The target is a WD40 repeat domain-containing protein from an unclassified Microcoleus.

Target sequence: MRVWLLARSHKLSRFSSSDGTIKLWNLRSRECSQTIKGYANCLAFSRDGQTLAAGGWDRNIQLRQLSNPDSSITLAGHFNSINAIVFSPDGRTVVSASADGNLKFWNARTGEQIHTLGGHRAAVTCLTFSRDGETVITGSLDKTIKFWGIN

Starting minibinder sequence: SMVENAFRFADMLAKIQKGKNREESLRRVADARRRYEAGEDPEVILEELSDMVDEFEEILDAEQ

Here is the predicted structure of the unmutated complex.
């Protein structure tokens, strides 16, 4: 089974996660360009395509530079599965949405947790930035959509 | 499930659109859900939802 979860900001790639590996596919060459150990429920690429964030049911996010994929930074702090990840438009911030009902903001370079936004009463299931990068938009199993002003 | 997550995301993006765009986008999501529930191949539905999400984000960009 191929998993085509949105690799945000990188439309020319797909990934699959069926055997304990995450396989990144270059759609133009039709070749698997990288294989990374682990499972993921969601992926995101930085806009420049050089950084990958992967997260899932183990409650952690792995940040990797694709030029050195054996090394990763672990973003730990969510209390439940990661359902969505995005990079800020400038690539400096990772935002994650979790089944624990929270959003977390992380420094994309250091992995340091910047802050947490609560307010959803159930799992946060989806997440995106507004086009100007000044608002994060979330959807939740609490049946609400929330707009979060940033900066 | 993956299909349900994709539906939730497409639905969210449709709901935050304005006016006639919102109505048309919600109709497209609802049609895909009806076909999914009627037994259409989940991978076909996922590809369609992925294309919808891309289109909905373009609509949102244009709406400022």
């Amino acid at each position: 089974m191929r998993v085509w979860l949105l690799a945000r900001s990188h439309k020319l790639s797909r990934f699959s996660s069926s055997d304990g590996t995450i396989k990144l596919w270059n759609l133009r060459s039709r070749e698997c360009s990288q294989t990374i150990k682990g499972y993921a429920n969601c992926l995101a690429f930085s806009r420049d395509g050089q950084t990958l964030a992967a997260g899932g049911w183990d409650r952690n996010i792995q940040l990797r530079q694709l030029s050195n994929p054996d090394s990763s930074i672990t973003l730990a702090g969510h209390f439940n599965s990661i359902n969505a990840i995005v990079f800020s438009p400038d690539g400096r911030t990772v935002v994650s949405a979790s089944a624990d009902g929270n959003l977390k903001f992380w420094n994309a370079r250091t992995g340091e947790q910047i802050h947490t936004l609560g307010g959803h009463r159930a799992a946060v299931t989806c997440l995106t930035f507004s086009r100007d990068g000044e608002t994060v938009i979330t959807g939740s199993l609490d049946k609400t959509i929330k707009f979060w002003g940033i900066n | 499930s993956m299909v349900e997550n994709a539906f939730r995301f497409a639905d969210m993006l449709a709901k935050i659109q304005k006016g006639k765009n919102r109505e048309e986008s919600l109709r497209r999501v609802a049609d895909a859900r009806r076909r999914y529930e009627a037994g259409e191949d989940p991978e076909v539905i996922l590809e369609e939802l992925s294309d919808m999400v891309d289109e909905f984000e373009e609509i949102l960009d244009a709406e400022q």

All structures and binding outcomes here are computed predictions, with no experimental measurement behind them.

## Round 1: V3I

The mutation V3I is predicted to be affinity-neutral. In the binder's first helix, neither valine nor the slightly larger isoleucine makes steady contact with the target. A salt bridge appears between binder Asp61 and target Arg131 without an overall gain, and the starting sequence remains the working design.

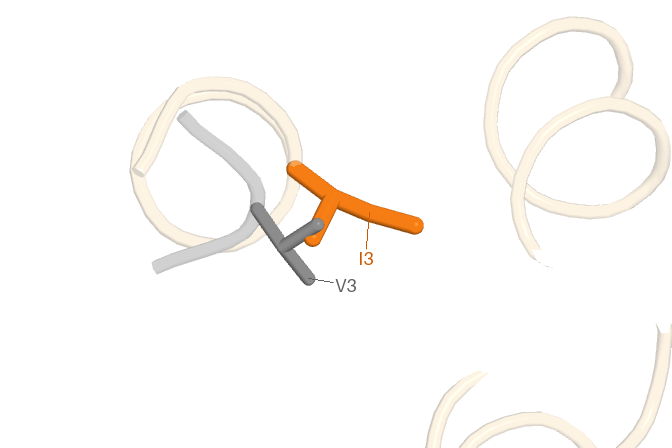
The V3I site has no target residue close enough to draw; close-ups show the old side chain in gray, the new one in orange and target residues in blue. These views use one predicted model apiece and draw its polar contacts as dashes; some don't hold up in repeat predictions, and the text doesn't count them.

## Round 2: R8H

With R8H in place, the binder is predicted to bind less well. Its Arg8, in helix 1, lies against target Thr125 and Leu141, whereas the histidine variant cannot be placed reliably. In this background, the shorter side chain may fail to replace arginine's packing. Arg8 stays.

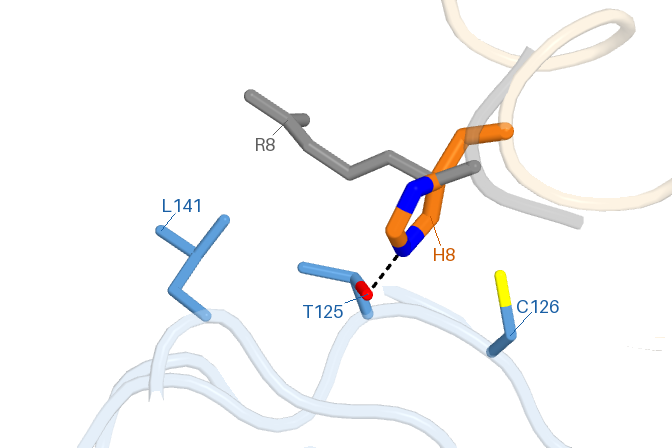
R8H beside target Thr125, Cys126 and Leu141.

## Round 3: M2W and F9I

The binder is altered by M2W and F9I, and its predicted grip loosens greatly. Both sites are in helix 1, where Met2 touches target Val3 and Leu5, and Phe9 sits among target Leu6, Arg8, Cys126 and Thr128. The variant has no dependable binding mode, so the two effects cannot be separated. Neither mutation is kept.

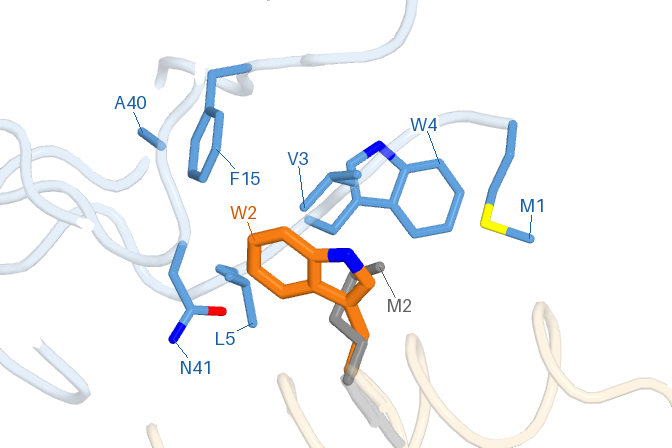
M2W, laid onto the earlier design's pose, near target Val3, Trp4 and Leu5.

## Round 4: L13I

If the binder takes on L13I, its engagement with the target is expected to suffer. Leu13, in helix 1, only grazes target Thr128, yet the variant's placement becomes uncertain. So slight a contact does not explain the loss, although isoleucine's branch near the backbone might disturb the helix. Leu13 is retained.

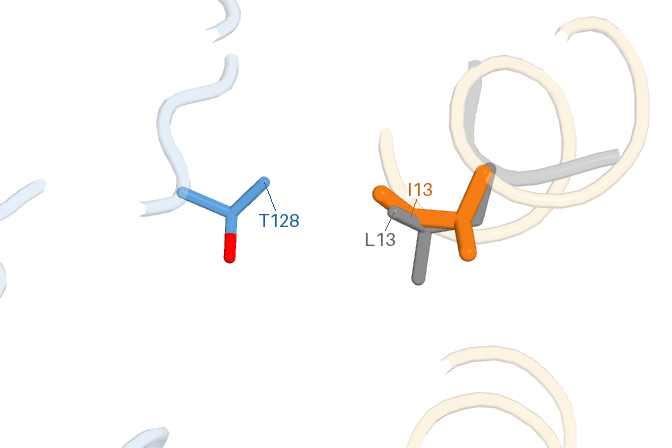
L13I beside target Thr128.

## Round 5: R8F

R8F is predicted to reduce affinity sharply. A rigid, nonpolar ring replaces the flexible arginine that rests on target Thr125 and Leu141, and no reliable complex emerges. Both rings tried at this position fare worse than arginine in the starting background, the one without polar groups more so. The working design is unchanged.

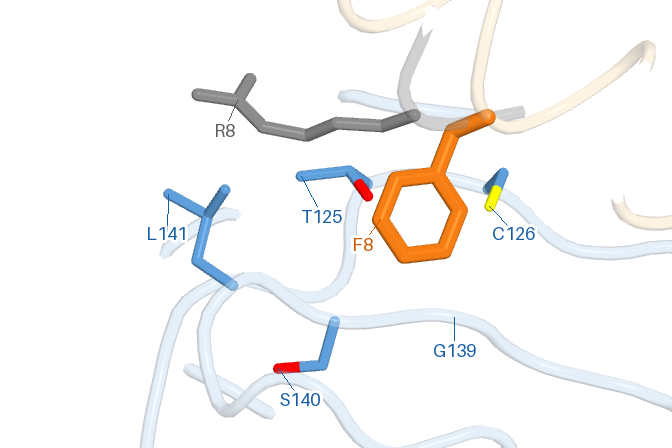
R8F near target Thr125, Cys126 and Leu141.

## Round 6: F9K

With F9K in place, the binder is predicted to bind better. Phe9 contacts target Leu6, Arg8, Cys126 and Thr128. Lys9 keeps only Cys126 from that set and adds a hydrogen bond to the backbone of target Leu127. The site seems to suit a slender chain with a polar tip better than a broad ring, even at the cost of some packing. F9K enters the working design.

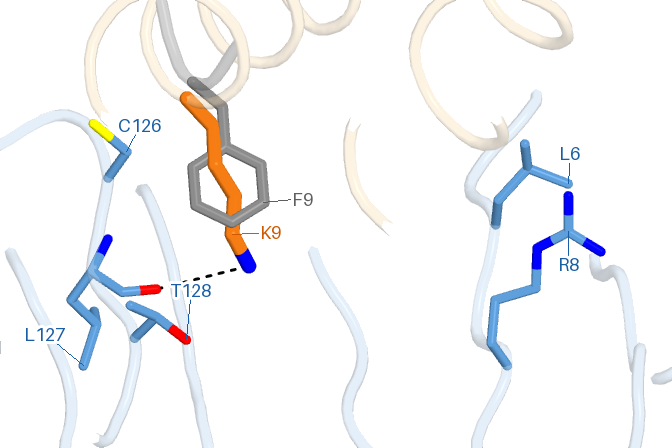
F9K among target Leu6, Arg8, Cys126, Leu127 and Thr128.

## Round 7: E47K

E47K leaves the binder's predicted grip about as it was. In helix 3, Glu47 forms a salt bridge with target Arg14. Reversing the charge removes this pairing, and the lysine merely brushes target Leu6 and Leu12. A new hydrogen bond from binder Glu43 to target Trp4 may compensate. Glu47 stays.

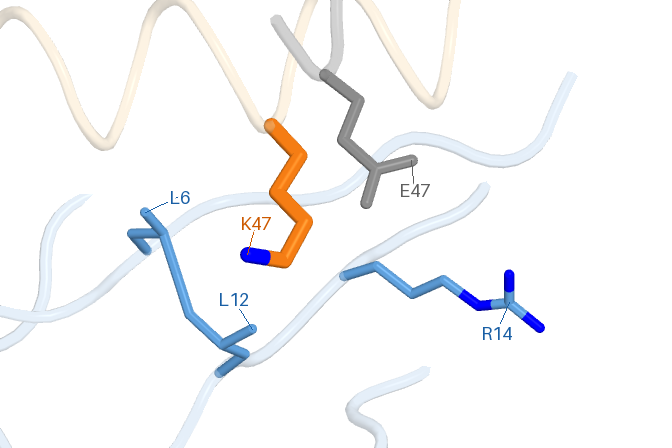
E47K near target Leu6, Leu12 and Arg14.

## Round 8: M2W and L46V

If the binder takes on M2W and L46V, its engagement is expected to be preserved. Met2 lies along target Val3, Trp4 and Leu5, while Trp2 meets target Met1 and Trp4. In helix 3, Leu46 lightly touches target Trp4 and Leu6, and the shorter valine reaches only Trp4. Tryptophan's tolerance here casts suspicion on F9I in round 3, though the background differs. Neither mutation is adopted.

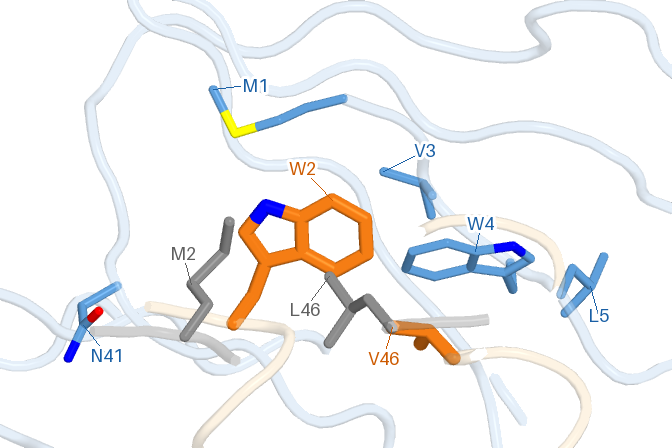
M2W and L46V, with target Met1, Val3, Trp4, Leu5 and Asn41.

## Round 9: E24R and E58D

The pair E24R and E58D is predicted to enhance affinity. Position 24, in helix 2, has no lasting target contact with either residue. Glu58, in helix 3, has none either, but the shorter Asp58 forms a salt bridge with Arg131 in a target loop. Binder Asn5 also gains a hydrogen bond to the backbone of target Asn83. These polar contacts may account for the gain, but neither mutation is tested alone. Both are carried forward.

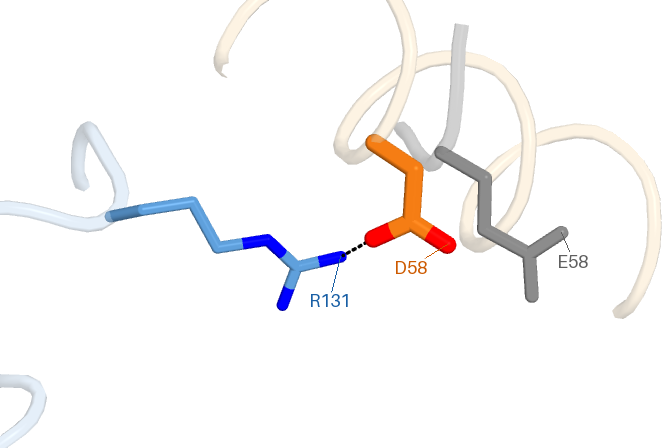
E58D beside target Arg131.

## Round 10: K9F

With K9F in place, the binder is predicted to bind far worse. The restored ring touches target Leu6, Arg8 and Cys126, but the bond to the Leu127 backbone disappears and the binder shifts. Binder Asn5 and Glu57 lose their hydrogen bonds to the target's Asn83 backbone and Thr128, respectively. New contacts from binder Asp61 and Gln64 to target Arg131 do not make up for this. The reversal supports round 6, and Lys9 stays.

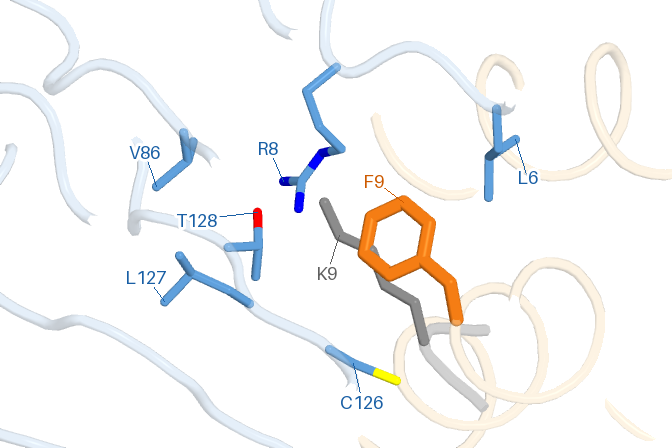
K9F among target Leu6, Arg8, Cys126, Leu127 and Thr128.

## Round 11: D51L

The binder is altered by D51L, and its predicted grip hardly changes. Neither the acid nor the hydrophobic leucine holds a steady target contact from this helix 3 position, so the added nonpolar surface appears to go unused. Asp51 is kept.

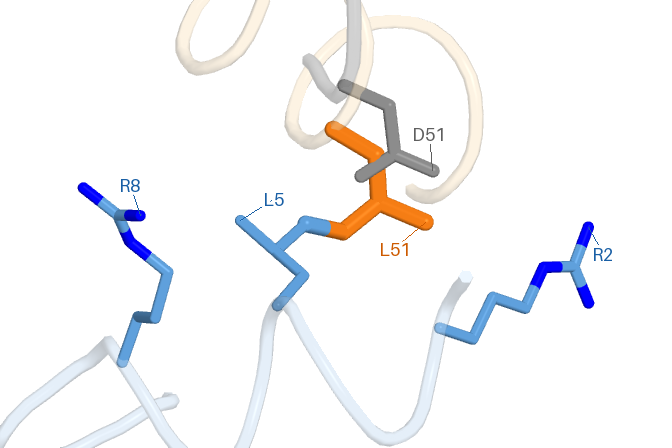
D51L with target Arg2, Leu5 and Arg8.

## Round 12: R8H

If the binder now takes on R8H, its engagement is expected to improve. Its Arg8 at this stage rests only on target Thr125. His8 preserves that contact and adds a hydrogen bond to the same threonine, while binder Glu47 regains its salt bridge to target Arg14.

The same mutation was unfavorable in round 2, before F9K, E24R and E58D. Those changes may have seated helix 1 so that the shorter histidine can reach its partner, a reminder that a mutation's value depends on its background. R8H joins the working design.

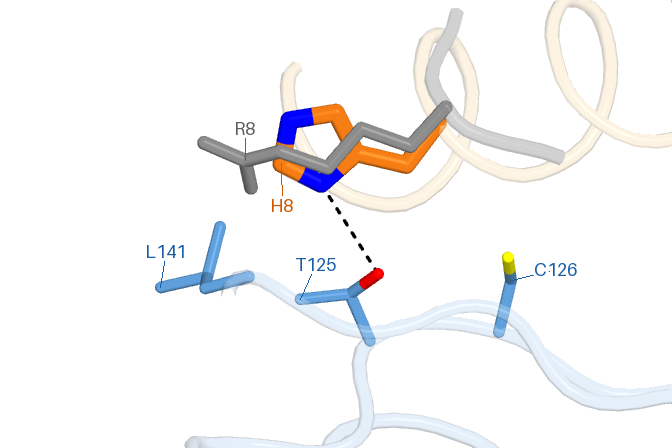
R8H near target Thr125, Cys126 and Leu141.

## Round 13: K15R

K15R is predicted to have little effect on affinity. Lysine and arginine both lean on target Ile145 from helix 1. The contact probably uses the hydrocarbon stem they share, leaving the form of the charged tip unimportant. Lys15 remains.

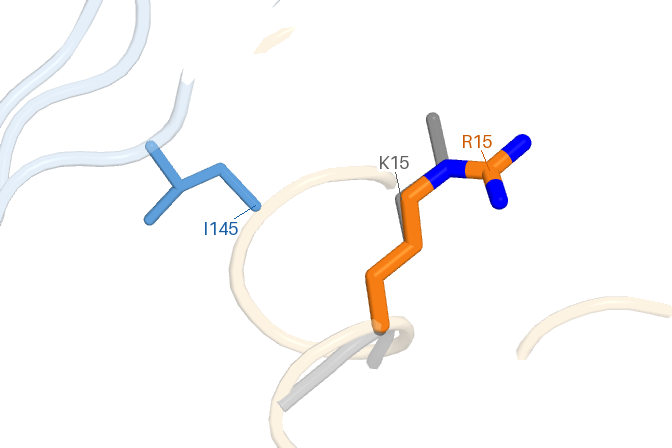
K15R beside target Ile145.

## Round 14: N5S

With N5S in place, the binder is predicted to bind worse. Asn5, in helix 1, nestles against target Asn83 and hydrogen-bonds to both its side chain and its backbone. Serine only skims target Asn83 and Thr125, and binder His8 loses its bond to Thr125 as well. The amide seems to supply reach and bonding groups that a short hydroxyl cannot. Asn5 is retained.

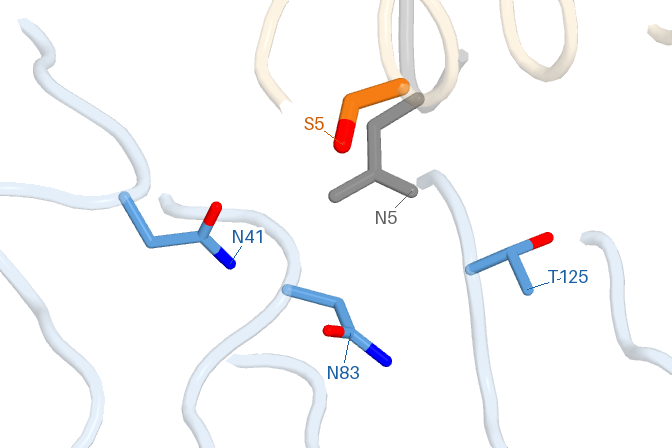
N5S near target Asn41, Asn83 and Thr125.

## Round 15: A6Q and V53H

The binder is altered by A6Q and V53H, and its predicted grip tightens. Neither position, in helices 1 and 3 respectively, contacts the target steadily before or after. Binder Lys9 even loses its hydrogen bond to the target Leu127 backbone, so that bond is apparently dispensable here. The contacts do not explain the gain, and it cannot be assigned to either mutation. Both pass into the working design.

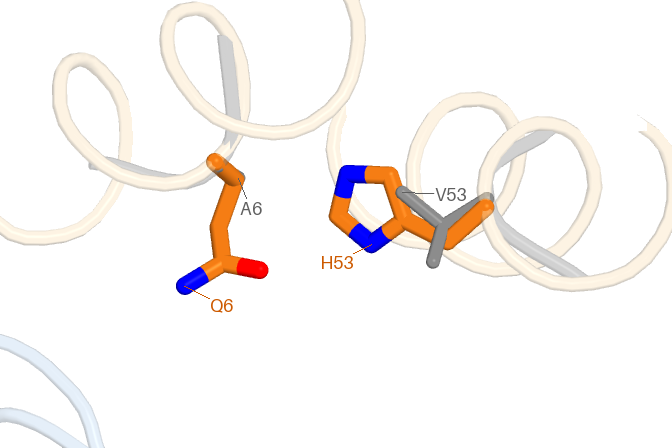
A6Q and V53H, with no target residue close enough to draw.

## Round 16: S50D and D58E

If the binder takes on S50D and D58E, both in helix 3, its engagement is expected to stay about the same. Position 50 lacks a stable target contact as serine or aspartate. Lengthening Asp58 to glutamate reduces its salt bridge with target Arg131 to a glancing touch. A new bridge between binder Asp54 and target Arg8 may offset the loss. The working design stands.

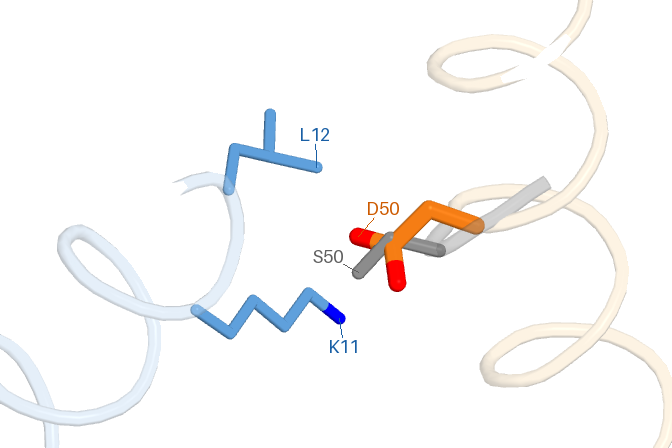
S50D near target Lys11 and Leu12.

## Round 17: M12N and D54Y

The pair M12N and D54Y is predicted to reduce affinity greatly. Met12, in helix 1, fits against target Cys126, Leu127, Ile137, Thr138 and Ile145, while Asp54, in helix 3, hardly reaches target Arg131. The variant yields no trustworthy pose. Placing a short polar amide on a largely hydrophobic patch is a plausible cause, but the tyrosine may contribute. Both mutations are discarded.

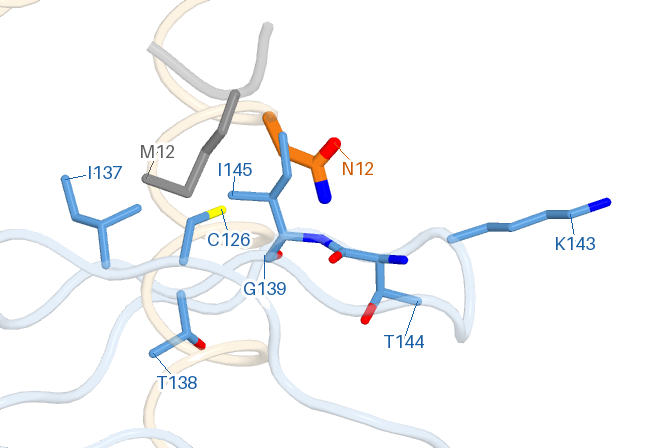
M12N, laid onto the earlier design's pose, near target Cys126, Ile137, Thr138 and Ile145.

## Round 18: K9E and D54Y

With K9E and D54Y in place, the binder is predicted to bind much worse. Glu9 keeps lysine's contact with target Cys126 and adds a salt bridge to target Arg8. Tyr54 gives up the faint contact with target Arg131 and settles against target Leu6 and Lys11. The binder shifts, bringing its His53 against target Leu6 and Arg8 and breaking the hydrogen bond from its Glu57 to target Thr128. As in round 10, new contacts accompany a less favorable pose. Either mutation could be responsible, and neither is kept.

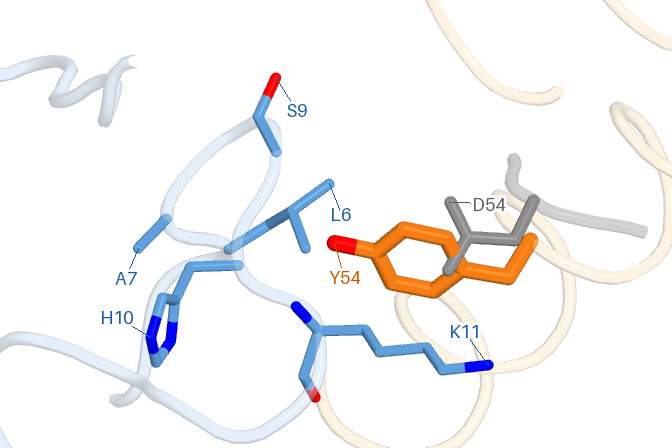
D54Y near target Leu6, His10 and Lys11.

## Round 19: M2A and M12I

The binder is altered by M2A and M12I, and its predicted grip weakens sharply. Met2, which by now rests on target Asn41, is cut back to a methyl side chain. Met12, on the patch around target Cys126, Ile137 and Ile145, becomes shorter and branched. The variant cannot be positioned with confidence. Hydrophobicity alone may not suffice at position 12, although the loss of Met2 clouds that inference. Both methionines stay.

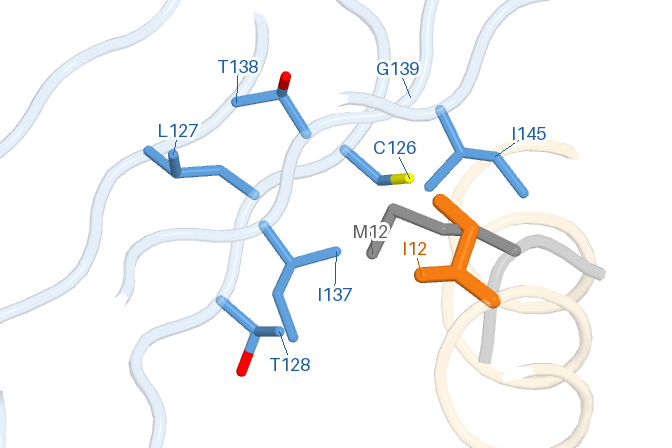
M12I among target Cys126, Leu127, Ile137, Thr138 and Ile145.

## What the target favors

The best design overall is the one reached in round 15, carrying A6Q, R8H, F9K, E24R, V53H and E58D. Its interface is confidently modelled, and it is predicted to bind far better than the starting design.

Final sequence: SMVENQFHKADMLAKIQKGKNRERSLRRVADARRRYEAGEDPEVILEELSDMHDEFEDILDAEQ

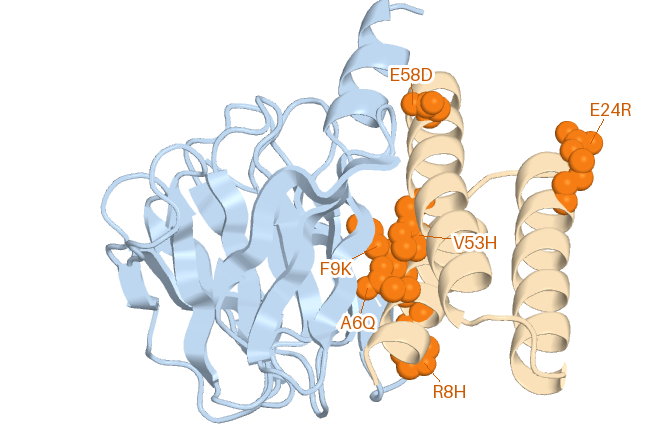
The final complex, with the target in pale blue, the binder in pale orange and side chains that differ from the start as orange spheres.

The predictions favor a first helix that combines hydrogen bonding with hydrophobic packing on the target's strands. Binder position 5 prefers an amide for target Asn83. Position 8 prefers histidine for target Thr125, but only in the later background. Position 9 suits lysine, lying against target Cys126. Further along, the flexible Met12 covers the patch formed by target Cys126, Leu127, Ile137, Thr138 and Ile145, and binder Ile16, never varied, meets target Ile137, Ile145 and Phe147. Position 15 accepts either long basic residue, and binder Met2 adds a contact with target Asn41.

Helix 3 contributes acidic side chains. Its Asp58 pairs with target Arg131, which its Asp61 also touches, and its Glu57 hydrogen-bonds to target Thr128. Its Asp51 bridges to target Arg8 in the final model. Individual salt bridges appear replaceable, whereas both shifted, much poorer poses lose the Glu57 bond.

The predictions argue against phenylalanine at binder position 9 and serine at position 5 and, in the starting background, against phenylalanine at position 8 and isoleucine at position 13. Replacing Met12 or introducing F9I, K9E or D54Y also looks risky, though each is tested only alongside another mutation.